Engineer: The target is a vacuolar H+-transporting two-sector ATPase F subunit from Pseudomonadota.

Target sequence: MQAVAFIGDELSATGFRLAGAAVFIVPPSEAGEALETARAESELVLIAAAHARTVSADLLDEALRSVRPLTVVVEDVLSRQPPPDLELEMRRALGVEIA

Starting antibody Fv, numbered sequentially along each chain: VH: EVQLQQSGAELVKPGASVKLSCTASGFTSTDPYTHWVKQRPEQGLEWIGRIDLKLLTTKYDPKFQGKATITADTSSNTAYLQLSSLTSEDTAVYYCARGSAMEYWGQGTTLTVSS VL: DIVLTQSQKFMSTSVGDRVSVTCKASQNVSIWVAWYQQKPGQSPKALIYSATKRFSGVPDRFTGSGSGTDFTLTISNVQSEDLAEYFCQQHYYDPHTFGGGTKLEIK

Analyst: All structures and binding outcomes here are computed, not measured.

Engineer: VH Ser100 in CDR-H3 hydrogen-bonds to target Glu30. What does Ser100Leu do?

Analyst: It is expected to reduce affinity sharply, and no reliable pose emerges. Leucine cannot donate that bond and may crowd the carboxylate.

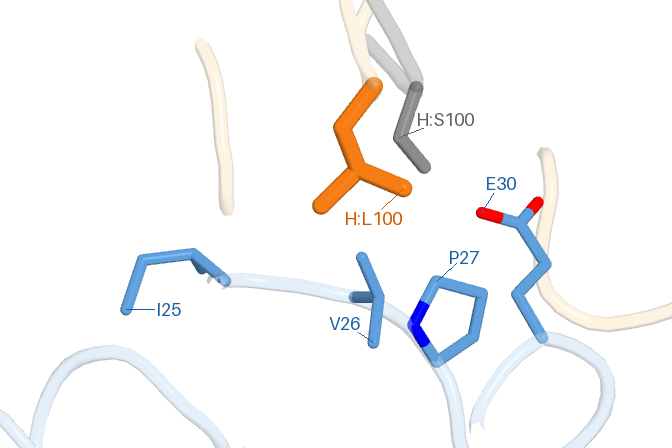
VH Ser100Leu overlaid on the earlier pose near target Pro27 and Glu30, with the old side chain gray, the new one orange and target residues blue. In every panel, a dashed line is a polar contact in that particular model; only those that persist from model to model count as bonds in the text.

Engineer: VL Trp32 in CDR-L1 rests against target Asp9, Ile25, Val26, Pro27 and Pro28. What about Trp32Asp?

Analyst: This is expected to reduce affinity greatly, leaving the binding mode uncertain. A small charged group is probably a poor substitute for a broad ring on this mostly nonpolar patch.

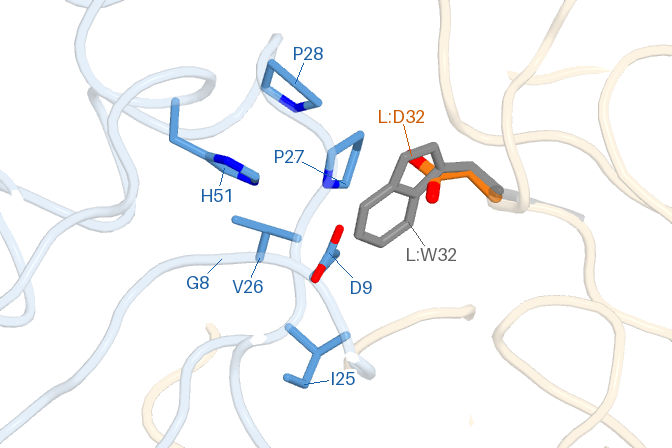
VL Trp32Asp overlaid on the earlier pose beside target Asp9 and Ile25 through Pro28.

Engineer: VH Thr57 in CDR-H2 only grazes target Glu33. How does Thr57Arg fare?

Analyst: It is expected to enhance affinity and becomes the baseline. Arginine reaches target Glu36 for a salt bridge, a likely source of the gain. The pose also shifts: VH Thr30 leaves target Ala22 and Val23, while VH Arg50 and VL His91 gain hydrogen bonds to target Ser29.

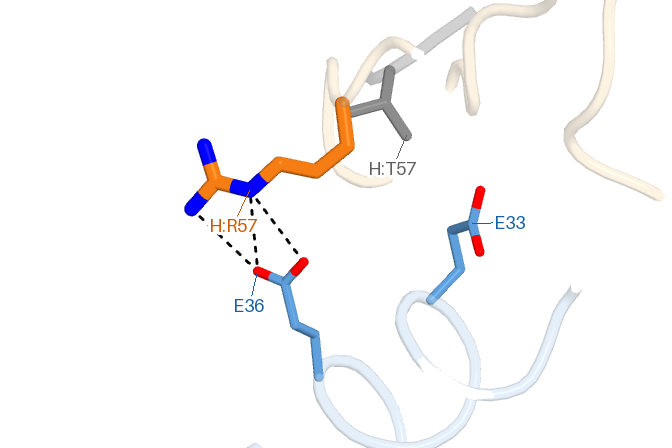
VH Thr57Arg with target Glu33 and Glu36.

Engineer: VH Arg50 bonds to the backbone of target Ser29 and pairs with Glu33. And Arg50Lys?

Analyst: Predicted affinity is essentially unchanged, so arginine stays. Lysine keeps the backbone bond but loses the salt bridge. A new hydrogen bond from VH Tyr33 to target Glu33 may compensate.

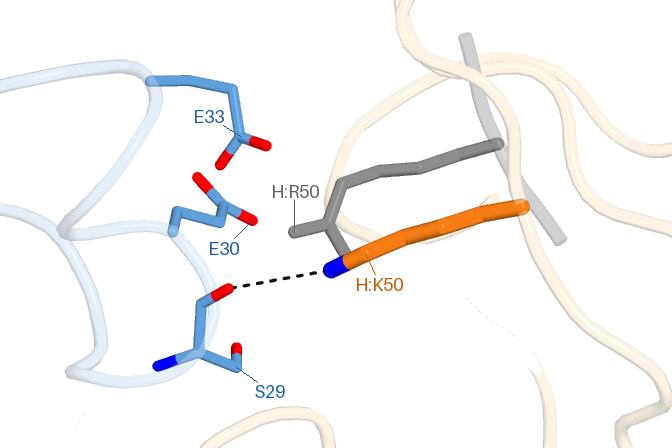
VH Arg50Lys with target Ser29, Glu30 and Glu33.

Engineer: VH Leu55 in CDR-H2 lies against target Glu33 and Glu36. What happens with Leu55Arg?

Analyst: The mutation is expected to enhance affinity and joins the baseline. Arginine retains that packing, forms a salt bridge with target Glu36, and hydrogen-bonds to Thr37 and the Glu33 backbone. Positive charge seems to suit this acidic helix, even though VH Arg50 and Lys54 lose salt bridges.

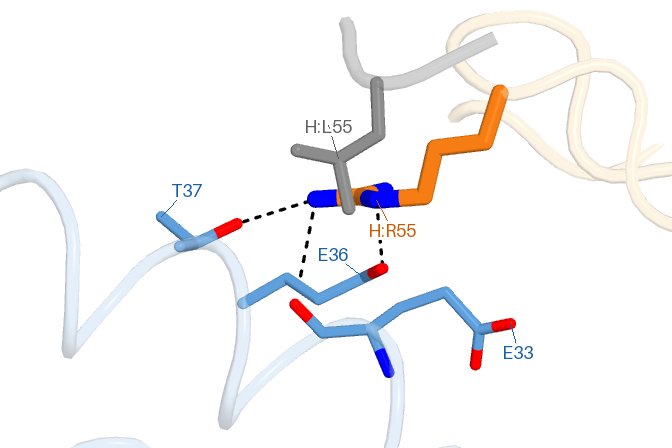
VH Leu55Arg with target Glu33, Glu36 and Thr37.

Engineer: Next are VH Lys59Tyr and Ala101Ser with VL Tyr93Asp and Asp94Phe. VL Tyr93 contacts target Pro28 and Thr54, VH Lys59 and VL Asp94 brush Ser29, and VH Ala101 has no stable partner.

Analyst: Together they are expected to enhance affinity, and all four carry forward. In CDR-L3, VL Asp93 pairs with target Arg53 and VL Phe94 packs against Ser29. VH Tyr59 makes only glancing contact, VH Ser101 has no steady partner, and VH Arg50 regains its bridge to target Glu33. The new charge pair and packing plausibly help, but this mutant cannot apportion credit.

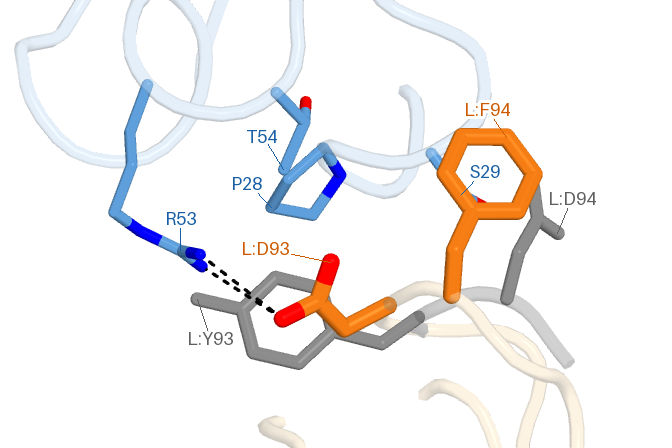
VL Tyr93Asp and Asp94Phe with target Pro28, Ser29, Arg53 and Thr54.

Engineer: Consider VH Tyr33Gly with VL Val33Leu, Asp93Ala and Phe94Tyr. VH Tyr33 packs against target Glu30 and Glu33, hydrogen-bonding to the latter. VL Val33 has no lasting contact, while VL Asp93 and Phe94 meet target Arg53 and Ser29.

Analyst: The set is expected to reduce affinity substantially. VH Gly33 gives up the glutamate contacts and VL Ala93 loses the salt bridge, either of which could matter. VL Tyr94 adds a bond to the target Ser29 backbone, but VH Arg50 loses its own.

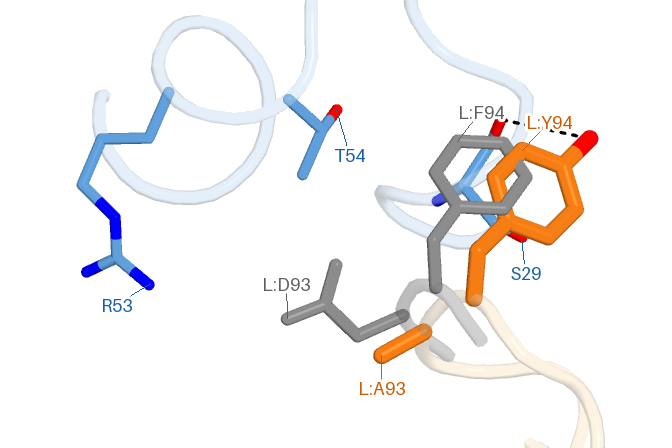
VL Phe94Tyr and Asp93Ala with target Ser29, Arg53 and Thr54.

Engineer: Back on the baseline, VL Phe94 leans on target Ser29. What of Phe94Val alone?

Analyst: That is expected to reduce affinity. Valine hardly reaches the serine, suggesting that the ring's larger surface is useful. New contacts between VH Tyr59 and target Glu33 do not make up the difference.

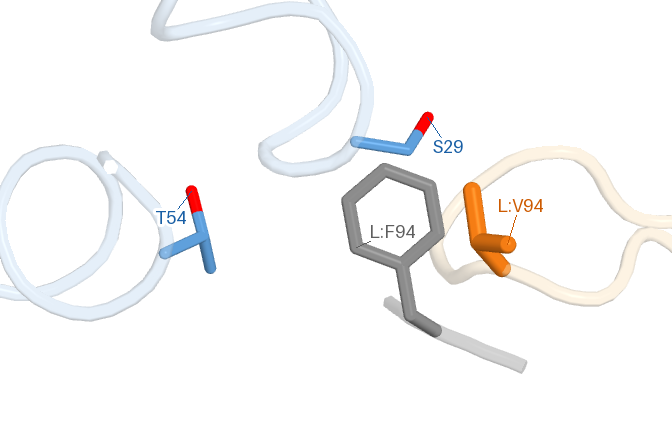
VL Phe94Val with target Ser29 and Thr54.

Engineer: What about VH Tyr33Arg and Arg50Tyr with VL His91Tyr and His96Thr? VH Tyr33 contacts target Glu30 and Glu33, and VH Arg50 engages Ser29 and Glu33. VL His91 bonds to target Ser29 through its backbone, and VL His96 skims that serine.

Analyst: This mutant is expected to reduce affinity markedly. VH Arg33 takes over the bonds to target Ser29 and Glu33, but no longer packs against Glu30. VH Tyr50 and VL Thr96 lack steady contacts, while VL Tyr91 keeps its bond and touches target Pro27. Relocating the arginine apparently is not enough, though no single cause is isolated.

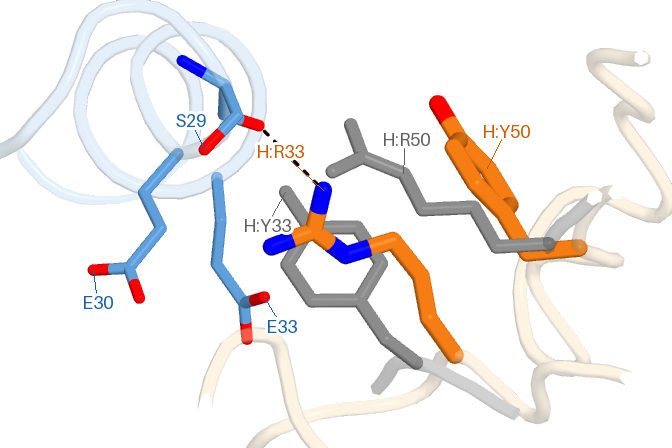
VH Tyr33Arg and Arg50Tyr, with the old binder overlaid on the new pose, near target Ser29, Glu30 and Glu33.

Engineer: VH Tyr59 lightly touches target Glu33, Thr54 and Ser56. How does Tyr59Ser compare?

Analyst: Affinity is expected to hold steady, and tyrosine stays. Serine loses those faint contacts, so they probably contribute little.

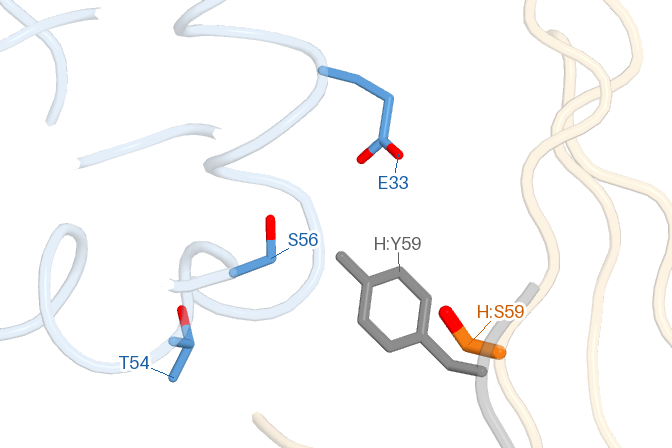
VH Tyr59Ser with target Glu33, Thr54 and Ser56.

Engineer: VL Tyr92 sits on target Pro28 and shares a backbone hydrogen bond with Ser29. And Tyr92Leu?

Analyst: Leucine is expected to reduce affinity. Both interactions persist, so the contacts offer no clear explanation. An aromatic face may simply fit proline better.

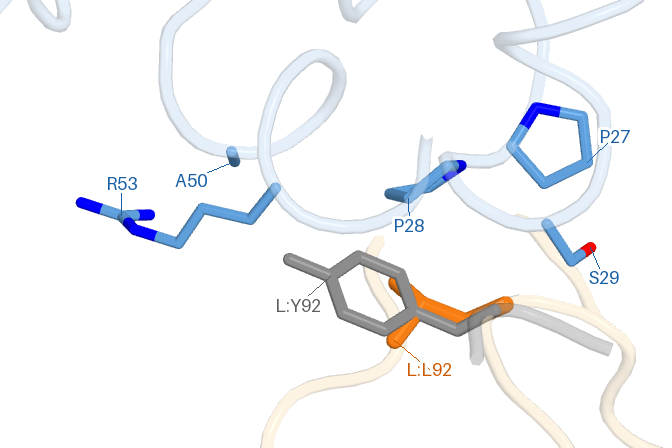
VL Tyr92Leu with target Pro28, Ser29 and Arg53.

Engineer: Take VH Ser100Thr with VL Ile31Leu, Tyr92Ile and Phe94Tyr. VH Ser100 bonds to target Glu30, VL Tyr92 and Phe94 cover Pro28 and Ser29, and VL Ile31 has no regular partner.

Analyst: The combination is expected to reduce affinity considerably. VL Ile92 and Tyr94 preserve the old contacts, but VH Thr100 loses the bond to target Glu30 despite having a hydroxyl. VH Arg50 also releases target Ser29. Those losses and the missing ring at VL 92 are all possible causes.

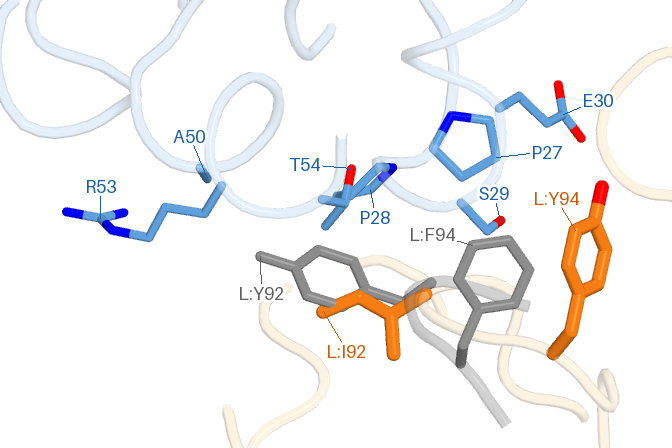
VL Tyr92Ile and Phe94Tyr with target Pro28, Ser29, Glu30 and Thr54.

Engineer: VL Ile31 in CDR-L1 has no consistent target contact. What does Ile31Met do?

Analyst: No real change in affinity is predicted, so isoleucine remains. Methionine just reaches target Glu10 and Ile25, probably too lightly to matter.

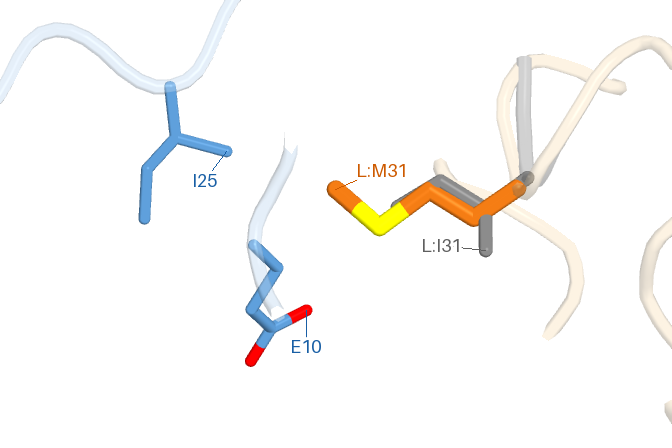
VL Ile31Met with target Glu10 and Ile25.

Engineer: VH Tyr33 in CDR-H1 lies against target Glu30 and Glu33 and hydrogen-bonds to Glu33. What about Tyr33Lys?

Analyst: Expected affinity stays about level, and the baseline keeps tyrosine. Lysine preserves the packing, with neither the hydrogen bond nor a salt bridge. Covering the glutamates may be what counts, although new bonds from VH Arg57 to target Ser56 and Asp58 could compensate.

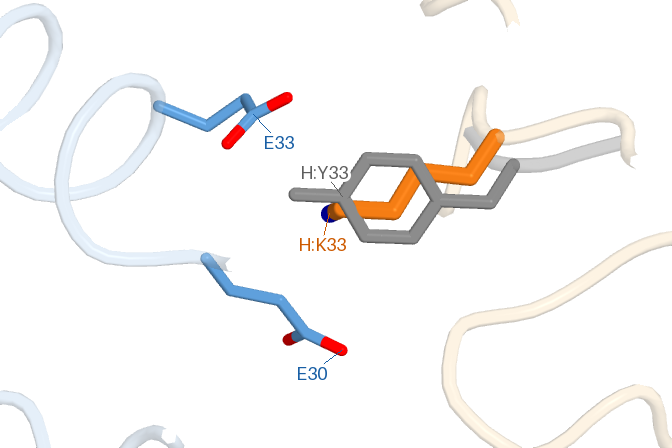
VH Tyr33Lys with target Glu30 and Glu33.

Engineer: How about VH Arg57Tyr, Tyr59Asn and Ser100His with VL Tyr92Ile? VH Arg57 pairs with target Glu36, VH Tyr59 grazes Glu33, Thr54 and Ser56, VH Ser100 bonds to Glu30, and VL Tyr92 meets Pro28 and Ser29.

Analyst: These are expected to reduce affinity by a wide margin. VH Tyr57 trades the salt bridge for packing on target Ser56, and VH His100 bonds to Glu33 instead of Glu30. VH Asn59 loses contact, while VL Ile92 keeps the old ones. VH Arg50 also loses its salt bridge. Weaker charge pairing may contribute, but the mutations cannot be separated.

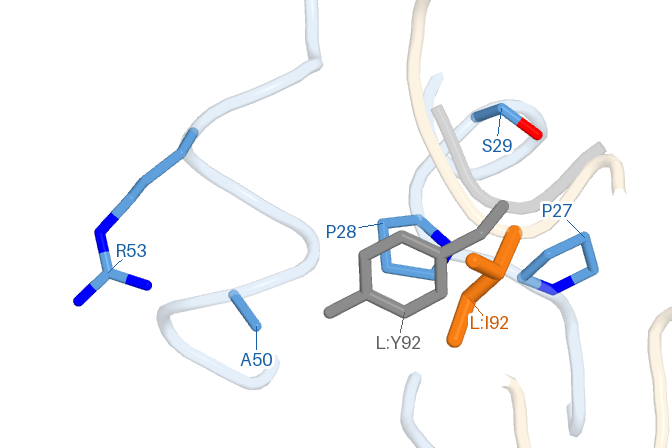
VL Tyr92Ile with target Pro28, Ser29 and Arg53.

Engineer: Which design comes out best?

Analyst: The baseline carrying VH Leu55Arg, Thr57Arg, Lys59Tyr and Ala101Ser with VL Tyr93Asp and Asp94Phe. Its interface is confidently modelled, and these mutations are expected to enhance affinity greatly over the start.

Final sequence: VH: EVQLQQSGAELVKPGASVKLSCTASGFTSTDPYTHWVKQRPEQGLEWIGRIDLKRLRTYYDPKFQGKATITADTSSNTAYLQLSSLTSEDTAVYYCARGSSMEYWGQGTTLTVSS VL: DIVLTQSQKFMSTSVGDRVSVTCKASQNVSIWVAWYQQKPGQSPKALIYSATKRFSGVPDRFTGSGSGTDFTLTISNVQSEDLAEYFCQQHYDFPHTFGGGTKLEIK

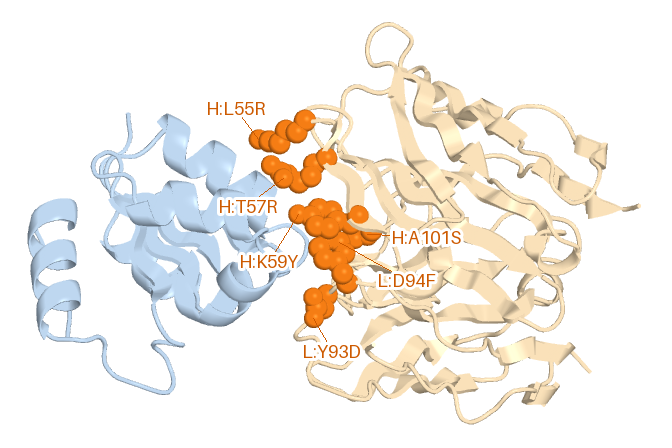
The final complex, with the target pale blue, the binder pale orange and side chains that differ from the start as orange spheres.

Engineer: What does this target want from a binder?

Analyst: The predictions favor arginines at VH 55 and 57 facing the acidic helix around target Glu33 and Glu36. They favor aromatic rings at VL 32, 92 and 94 along target Ile25 through Ser29, and a small serine at VH 100 to bond with Glu30. VL Asp93 complements target Arg53, though its benefit is never isolated.

VH 33 accepts tyrosine or lysine, VH 50 accepts arginine or lysine, and VH 59 and VL 31 appear tolerant. The predictions argue against enlarging VH Ser100, putting an acid at VL 32, or swapping the rings at VL 92 and 94 for branched aliphatic side chains.